Client: The target is a phage protein, and the binder is an antibody Fv with paired heavy-chain and light-chain variable domains.

Target sequence: MSKYSSLWEYVKKNNSQSFKLTFEEIKDIAGIEIDHSFLKYKKELNEYGYQVGKISLKEKTVIFDKIG

Starting design: VH: EVQLVESGGGLVQPGGSLRLSCAASGFTISDAFMSWVRQAPGKGLEWVSVIQLSGSANYADSVKGRFTISRHNSKNTLYLQMNSLRAEDTAVYYCARSDEDFEVWGQGTTVTVSS VL: DIVMTQSPSFLSASVGDRVTITCRASQGIKEFVLAWYQQKPGKAPKLLIYAASSLQSGVPSRFSGSGSGTEFTLTISSLQPEDFATYYCQQQDENSKITFGQGTKLEIK

Predicted complex (target, then binder):
């Protein structure tokens, strides 16, 4: 069970084809800071039927896209 | 053209201090995860530290408490403050942009800790 | 911490040979954390393979990576004179800690 699994479960339940969360929203929702390891471990989301799309380090946002 | 240039290496006695600098061009360092990686003579690569976007940092156990990574955003420069230096800290020190992998490396700066 | 152990530590081979370098992790790791680097004397390392098997842009197709769990390999299908270098595997754990293998020095006969 990775430290990001609460975020992945939230994303899985979302049903949208694509949506954006800010780093702050992710912290509020899942208790997770977007840190250095997130850039690698985002690949875990693929097993949940989503993928991490654009990560904007400048805007501090993450896009989540449904696979399929 | 992304570039990293390290400086500040030199000869220092055990117990001494040095501050390394890494000047970045072609990108804004506060928008990146930046790391220091070192390599002792004839040895392999050793990750030293990463600075998070927030400014907080992670360190290898071998340097924790002695080294401090920091940055000066308006100078677009990464630093490594090295205190209480030991002979085993002798190495070439590279700075690197390390968002997903170590994508961009500087040329390295040499630190020699010797009596 | 996850220890990465490479084998062999030293390898001598001829131009045209197929060369395989192995990296073993002290515990199972995800394929997406595993990278391979090439380093020539006096130079900074260069990324070759990321996510265990993905070829970095500009890297010749004779380089390939594979593996899962605790065992990963870097393969050079037809060794060239410019491939004389030291090769490192590397992983990153979920706490931003990074470890490299001890390196494999490849010499051309």
């Amino acid at each position: 069970m990775s430290k990001y699994s609460s975020l992945w479960e939230y994303v899985k339940k979302n049903n949208s084809q694509s949506f954006k969360l800010t780093f702050e929203e992710i912290k509020d929702i899942a208790g997770i800071e977007i840190d250095h390891s997130f850039l690698k471990y985002k690949k875990e989301l693929n097993e949940y039927g989503y993928q991490v799309g654009k990560i904007s380090l400048k805007e501090k946002t993450v896009i989540f896209d449904k696979i399929g | 053209e992304v570039q990293l240039v390290e400086s500040g290496g030199g000869l220092v006695q055990p117990g001494g201090s040095l501050r390394l600098s890494c000047a970045a061009s072609g990108f804004t360092i506060s928008d990146a995860f930046m790391s220091w990686v070192r390599q002792a003579p004839g040895k392999g690569l050793e990750w030293v530290s990463v600075i998070q976007l927030s400014g907080s940092a992670n360190y290898a156990d071998s340097v924790k408490g002695r080294f401090t990574i920091s940055r000066h955003n308006s100078k677009n420069t990464l630093y490594l403050q090295m205190n209480s230096l030991r002979a085993e800290d002798t190495a070439v020190y590279y700075c690197a942009r390390s968002d997903e992998d170590f994508e961009v490396w500087g040329q390295g700066t040499t630190v020699t800790v010797s009596s | 911490d996850i220890v990465m152990t490479q084998s062999p530590s030293f390898l001598s081979a001829s131009v045209g040979d197929r060369v395989t370098i192995t990296c073993r992790a002290s515990q199972g790791i995800k394929e997406f954390v595993l990278a391979w680097y090439q380093q020539k004397p006096g130079k900074a390392p260069k990324l070759l393979i990321y996510a265990a098997s993905s070829l970095q842009s500009g890297v010749p197709s004779r380089f390939s990576g594979s593996g899962s769990g605790t065992e990963f390999t870097l393969t050079i299908s037809s060794l060239q004179p410019e491939d004389f270098a030291t090769y490192y595997c590397q992983q990153q754990d979920e706490n931003s800690k990074i470890t490299f293998g001890q390196g494999t020095k490849l010499e051309i006969k």

Where is the site?

Consultant: It centres on the target's stretch from Asp35 to Glu44, which is mostly helical and rich in lysine, and takes in the N-terminus and the loop at Leu57. Numbering runs sequentially along each chain rather than following an antibody scheme. All the structures and outcomes here are computed predictions, and none has been measured.

Client: What does light-chain Lys30Ser do to the starting design?

Consultant: Lys30, in CDR-L1, forms a salt bridge with target Glu44. The mutant is predicted to bind far worse, so the start remains the running best. No reliable pose emerges, but serine is short and uncharged, and losing that bridge may be costly in this design.

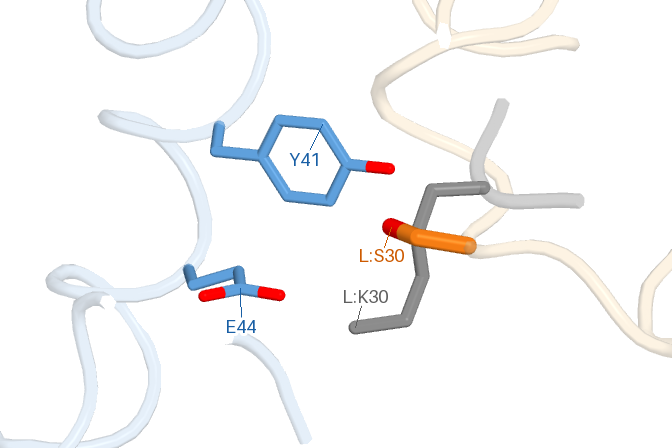
Light-chain Lys30Ser beside target Tyr41 and Glu44, with the old side chain gray, the new one orange and the target's residues blue. These views use one predicted model apiece and draw its polar contacts as dashes; some don't hold up in repeat predictions, and the text doesn't count them.

Client: And heavy-chain Glu100Asp with light-chain Phe32Met?

Consultant: Glu100, in CDR-H3, pairs with target Lys42 and hydrogen-bonds through its backbone to Lys40. Phe32 lies against target Lys40, Tyr41, Lys43 and Glu44. Predicted binding is much worse, and both are dropped. Asp100 switches its salt bridge to Lys40, while Met32 keeps the same neighbours. Either the shorter acid or the missing ring could be responsible.

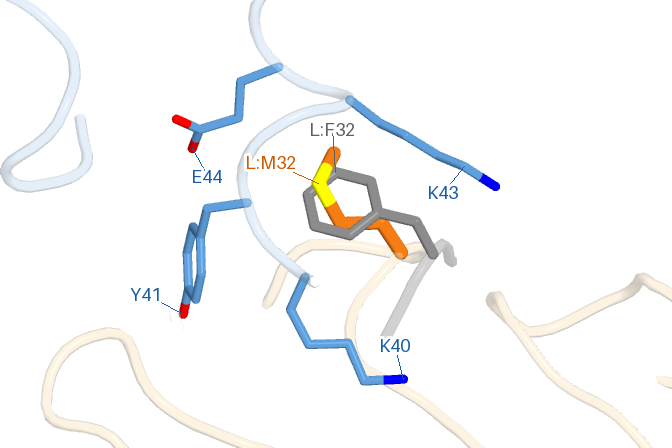
Light-chain Phe32Met with target Lys40, Tyr41, Lys43 and Glu44.

Client: What about light-chain Gln92Glu?

Consultant: Gln92, in CDR-L3, hydrogen-bonds to target His36. This design is predicted to bind better and becomes the running best. Glu92 keeps that bond, settles against target His36 and Ser37, bonds to the Ser37 backbone and forms a salt bridge with Lys40. A long polar side chain engaging all these neighbours probably explains the gain.

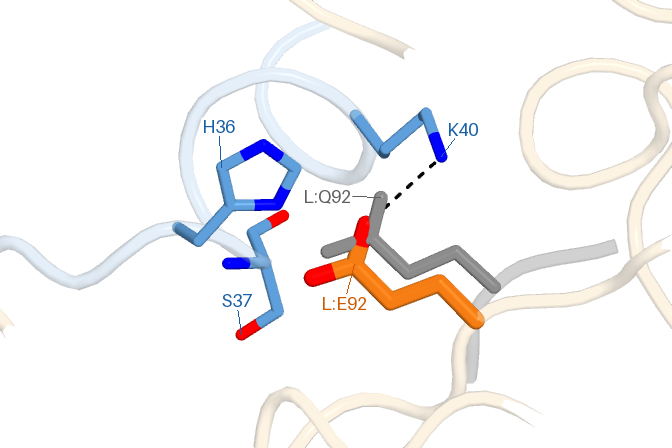
Light-chain Gln92Glu with target His36, Ser37 and Lys40.

Client: How do heavy-chain Phe33Gly and Ser56Thr fare?

Consultant: Phe33, in CDR-H1, covers target Asp35, His36 and Leu39, while Ser56 only grazes target Glu33. The pair is predicted to bind far worse and is set aside. Gly33 hardly reaches His36, and Thr56 has no lasting contact. Removing the ring likely leaves a gap, though the two mutations are not separated.

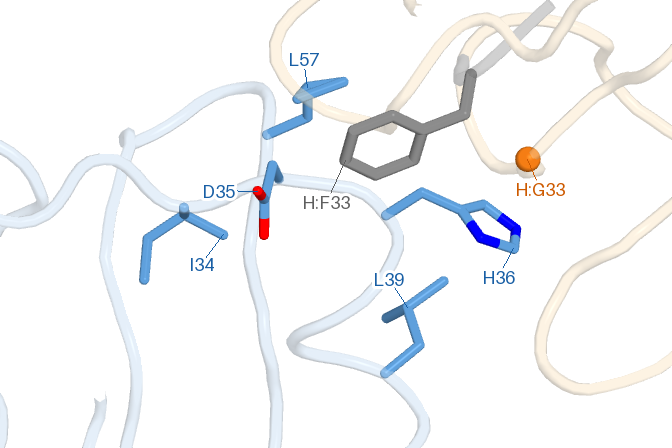
Heavy-chain Phe33Gly with target Ile34, Asp35, His36, Leu39 and Leu57.

Client: What happens with heavy-chain Leu53Asn and light-chain Asp93Ser?

Consultant: Leu53, in CDR-H2, rests on target Leu57, and Asp93 just brushes target Ser37 and Tyr41. Binding is expected to be much worse, so the running best stands. Asn53 shifts to target Phe23, and Ser93 stays peripheral. A polar amide may suit that hydrophobic patch poorly, but losing the charge at 93 could also count.

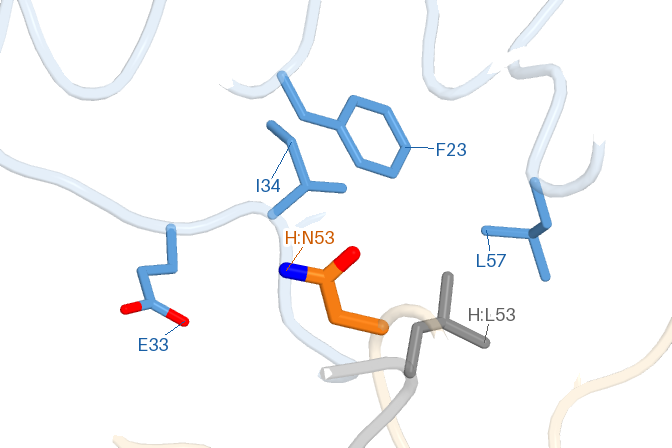
Heavy-chain Leu53Asn with target Phe23, Glu33, Ile34 and Leu57.

Client: Suppose heavy-chain Phe33Leu comes with light-chain Glu94Gln?

Consultant: Phe33 sits on target Asp35, His36 and Leu39. Glu94 lies against target Ser2 and Tyr41 and makes backbone-mediated hydrogen bonds with Lys3 and Ser37. The prediction is far worse binding, and neither is kept. Gln94 preserves those contacts and adds packing on target Lys3 and Tyr4, whereas Leu33 loses Asp35. That points tentatively to the missing ring, although the lost charge may contribute.

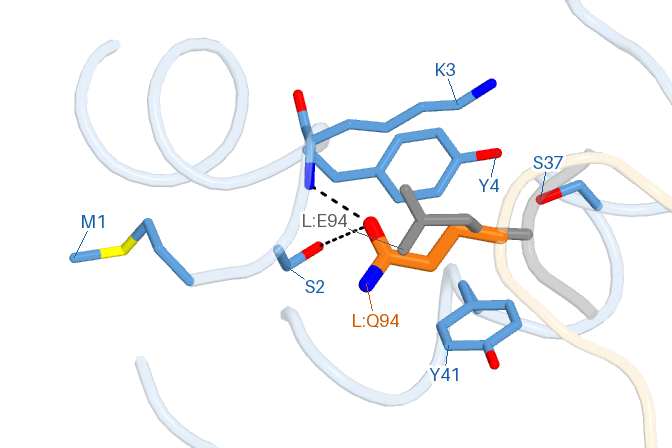
Light-chain Glu94Gln with target Met1, Ser2, Lys3, Tyr4, Ser37 and Tyr41.

Client: And heavy-chain Asp101Glu with light-chain Ser96Asn?

Consultant: Asp101 makes a salt bridge with target Lys40, and Ser96 bonds to the backbone of target Ser37. Together the mutations are predicted to bind better, and both enter the running best. Glu101 retains the bridge, while Asn96 rests on target Asp35 and hydrogen-bonds to it and to Ser37. The amide's extra reach is a plausible reason, though neither mutation appears alone.

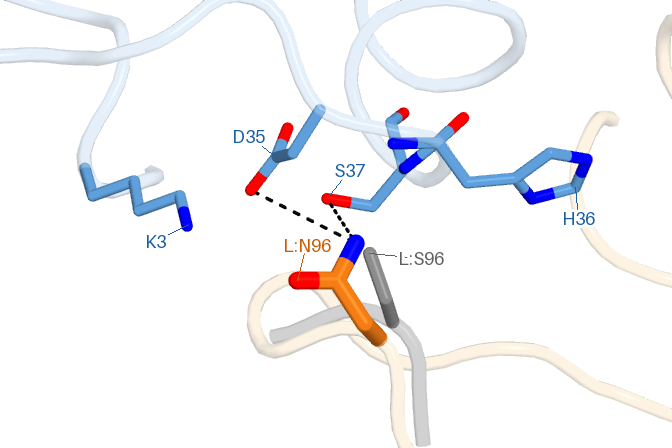
Light-chain Ser96Asn with target Lys3, Asp35, His36 and Ser37.

Client: What does light-chain Gln90Asp change?

Consultant: Gln90 makes only glancing contact with target Lys40. Predicted binding is about the same, so Gln90 stays. Asp90 finds no stable partner, and is probably too short to exploit the lysine's charge.

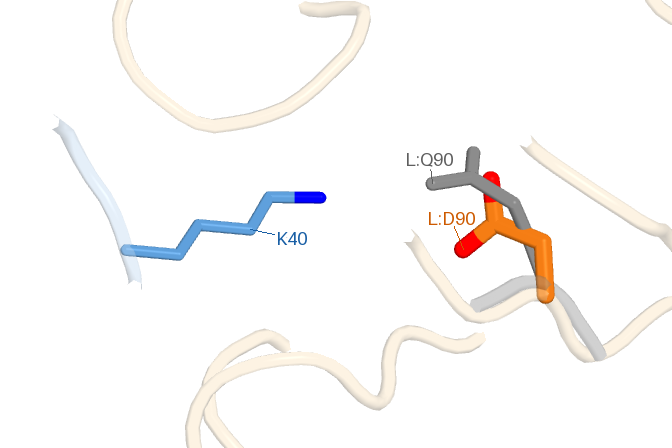
Light-chain Gln90Asp with target Lys40.

Client: How about heavy-chain Leu53Phe with light-chain Phe32Trp?

Consultant: Leu53 now touches target Phe23 and Leu57, and Phe32 still spans target Lys40, Tyr41, Lys43 and Glu44. The design is predicted to bind about as well as the running best, which is retained. Phe53 adds target Ile34, while Trp32 gives up Tyr41. Both positions seem to tolerate larger rings, unless a gain at one masks a loss at the other.

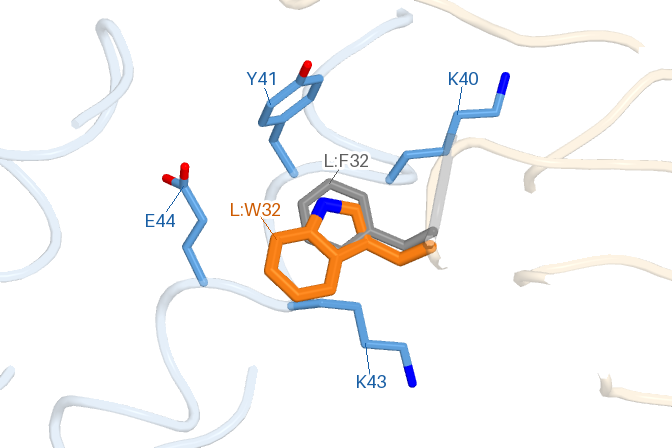
Light-chain Phe32Trp with target Lys40, Tyr41, Lys43 and Glu44.

Client: And heavy-chain Glu101Phe?

Consultant: Glu101 is paired by charge with target Lys40. Predicted binding is essentially unchanged, and the glutamate stays. Phe101 lies against the lysine instead, so either packing compensates or this salt bridge contributes little.

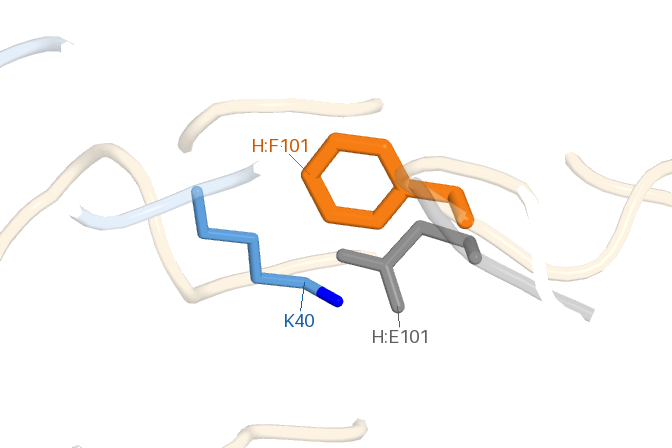
Heavy-chain Glu101Phe with target Lys40.

Client: What about heavy-chain Phe33Ile?

Consultant: In the running best, Phe33 contacts target Asp35, His36, Leu39 and Leu57. The mutant is predicted to bind far worse and is discarded. Ile33 holds His36 and Leu39 but loses the others. This isolates the position and agrees with the glycine and leucine designs: hydrophobicity alone seems insufficient without the ring's breadth.

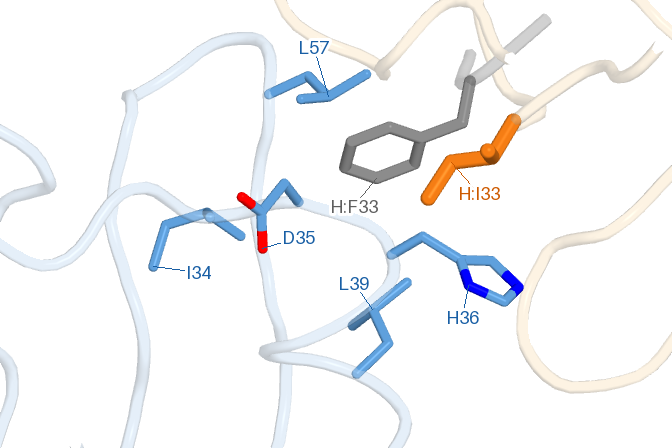
Heavy-chain Phe33Ile with target Ile34, Asp35, His36, Leu39 and Leu57.

Client: How does light-chain Glu94Asp compare?

Consultant: Glu94 rests on target Ser2 and Tyr41, with backbone-mediated bonds to Lys3, Ser37 and Tyr41. The design comes out level in predicted binding and is not adopted. Asp94 keeps all but the Tyr41 hydrogen bond, which light-chain Glu92 takes over. With so much done by the backbone, side-chain length probably matters little.

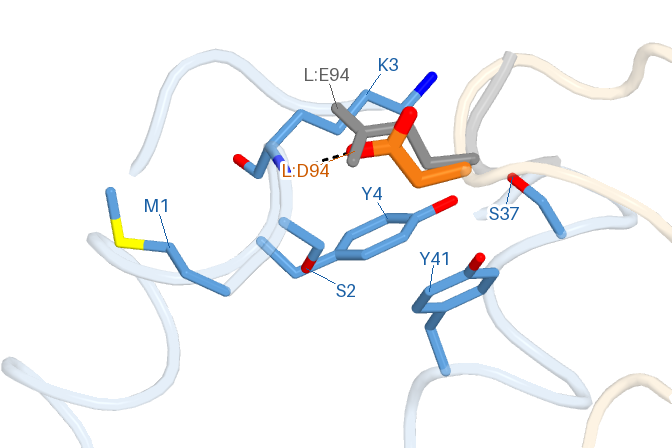
Light-chain Glu94Asp with target Met1, Ser2, Lys3, Tyr4, Ser37 and Tyr41.

Client: And heavy-chain Glu101Asp with light-chain Glu92Ser?

Consultant: Both glutamates form salt bridges with target Lys40, and Glu92 also bonds to target His36 and Ser37. Much worse binding is predicted, leaving the running best in place. Asp101 keeps its bridge, but Ser92 merely skims target His36 and Tyr41. Since position 101 tolerates even phenylalanine, the shortened side chain at 92 is the likelier cause.

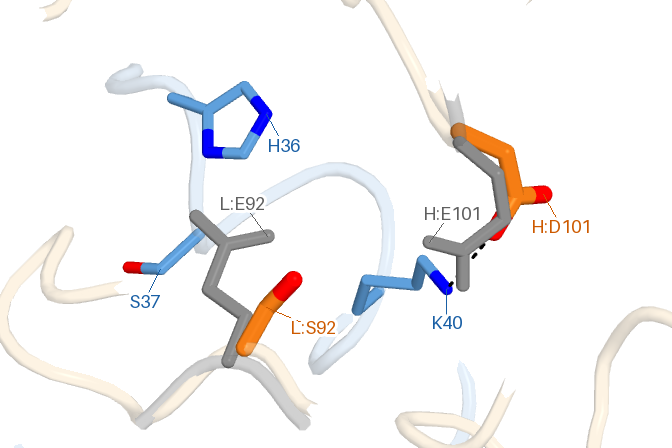
Light-chain Glu92Ser and heavy-chain Glu101Asp with target His36, Ser37 and Lys40.

Client: What do light-chain Lys30Glu and Asp93Tyr do?

Consultant: Lys30 now only grazes target Glu44, as Asp93 does target Ser37 and Tyr41. This pair is predicted to bind worse and is not carried forward. Glu30 has no persistent contact, and Tyr93 remains marginal. The contacts explain little here, though Glu30 might be repelled by target Glu44.

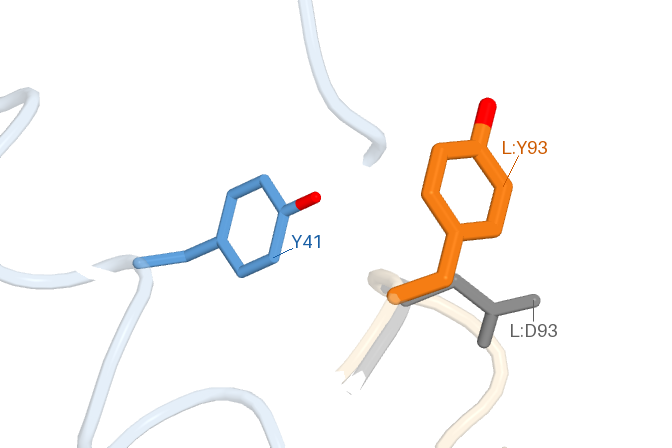
Light-chain Asp93Tyr with target Tyr41.

Client: What about heavy-chain Leu53Lys with light-chain Val33Leu?

Consultant: Leu53 sits against target Phe23 and Leu57, and Val33 against target Lys40 and Tyr41. The design is expected to bind far worse, so both are rejected. Its pose is too uncertain to show new contacts. A charge on the hydrophobic patch or crowding by the larger leucine could each be the cause.

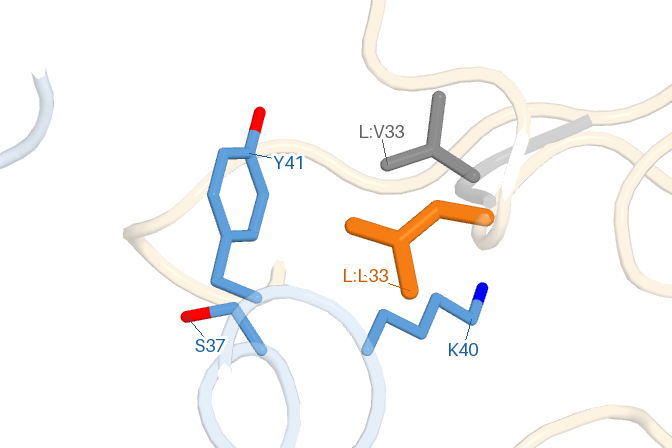
Light-chain Val33Leu laid onto the running best's pose, with target Ser37, Lys40 and Tyr41.

Client: And heavy-chain Ser98Thr with light-chain Glu92Gln?

Consultant: Ser98, in CDR-H3, touches and hydrogen-bonds to target His36, while Glu92 engages target His36, Ser37 and Lys40. This design is predicted to bind better and takes over as the running best. Thr98 bonds to His36 through both side chain and backbone. Gln92 keeps its packing, with a hydrogen bond to Lys40 in place of the salt bridge. Heavy-chain Asp31 and Glu100 gain bridges to target Lys60 and Lys42, while Glu101 loses its own. Neither mutation can take sole credit, but in this setting reach and hydrogen bonding at 92 seem to suffice without charge.

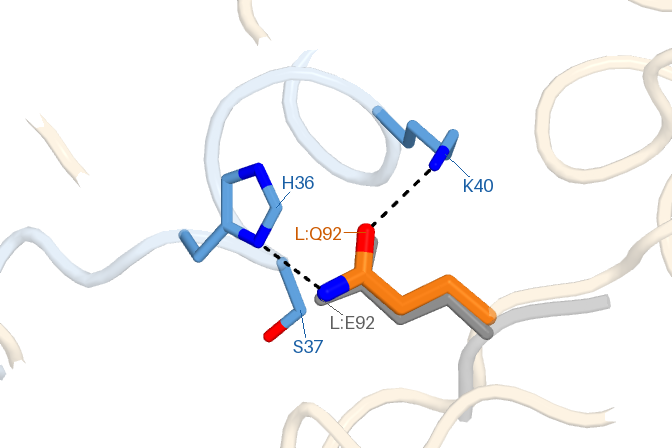
Light-chain Glu92Gln with target His36, Ser37 and Lys40.

Client: How do heavy-chain Asp31Pro and light-chain Glu94Asp fare?

Consultant: Asp31, in CDR-H1, lies against target Lys58 and pairs with Lys60. Glu94 still contacts target Ser2, Lys3, Ser37 and Tyr41. Predicted binding is far worse, and the running best holds. No dependable pose is found. Because Glu94Asp alone makes little difference in an earlier design, suspicion falls on proline, which removes the charge and may distort the loop.

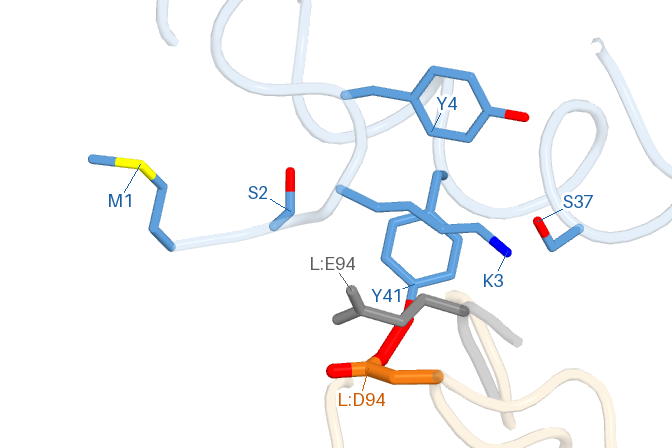
Light-chain Glu94Asp with target Met1, Ser2, Lys3, Tyr4, Ser37 and Tyr41.

Client: Which design is best overall?

Consultant: The one carrying heavy-chain Ser98Thr and Asp101Glu and light-chain Ser96Asn, with light-chain position 92 back at glutamine. It is predicted to bind far better than the start, and its interface is modelled with confidence.

Final design: VH: EVQLVESGGGLVQPGGSLRLSCAASGFTISDAFMSWVRQAPGKGLEWVSVIQLSGSANYADSVKGRFTISRHNSKNTLYLQMNSLRAEDTAVYYCARTDEEFEVWGQGTTVTVSS VL: DIVMTQSPSFLSASVGDRVTITCRASQGIKEFVLAWYQQKPGKAPKLLIYAASSLQSGVPSRFSGSGSGTEFTLTISSLQPEDFATYYCQQQDENNKITFGQGTKLEIK

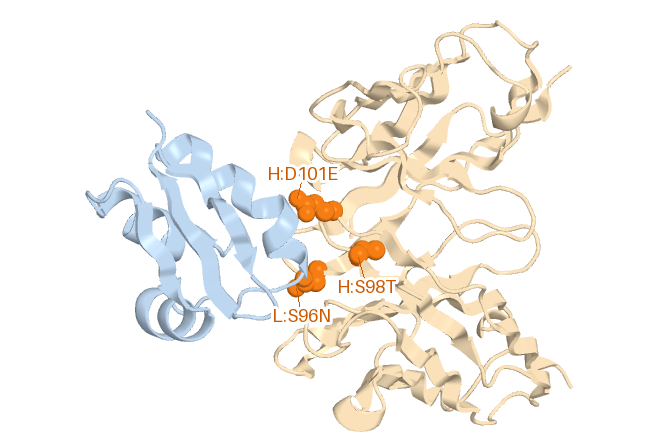
The whole final complex, with the target pale blue, the binder pale orange and side chains that differ from the start as orange spheres.

Client: So what does this target want from a binder?

Consultant: The predictions favor surrounding target His36 and its neighbours. That means a broad aromatic ring at heavy-chain 33, a small hydroxyl residue such as threonine at heavy-chain 98, a long polar glutamine or glutamate at light-chain 92, and asparagine at light-chain 96. Around this core, they favor a hydrophobic residue at heavy-chain 53 for target Phe23 and Leu57, an aromatic at light-chain 32 along the helix, and acids at heavy-chain 31 and 100 facing target Lys60 and Lys42. Light-chain 94 accepts either acid, and heavy-chain 101 is permissive.

The clearest things to avoid are losing the ring of heavy-chain Phe33 and replacing light-chain Lys30 with serine. On evidence from paired mutations only, the predictions also disfavor a short side chain at light-chain 92, polar or charged residues at heavy-chain 53, and proline at heavy-chain 31.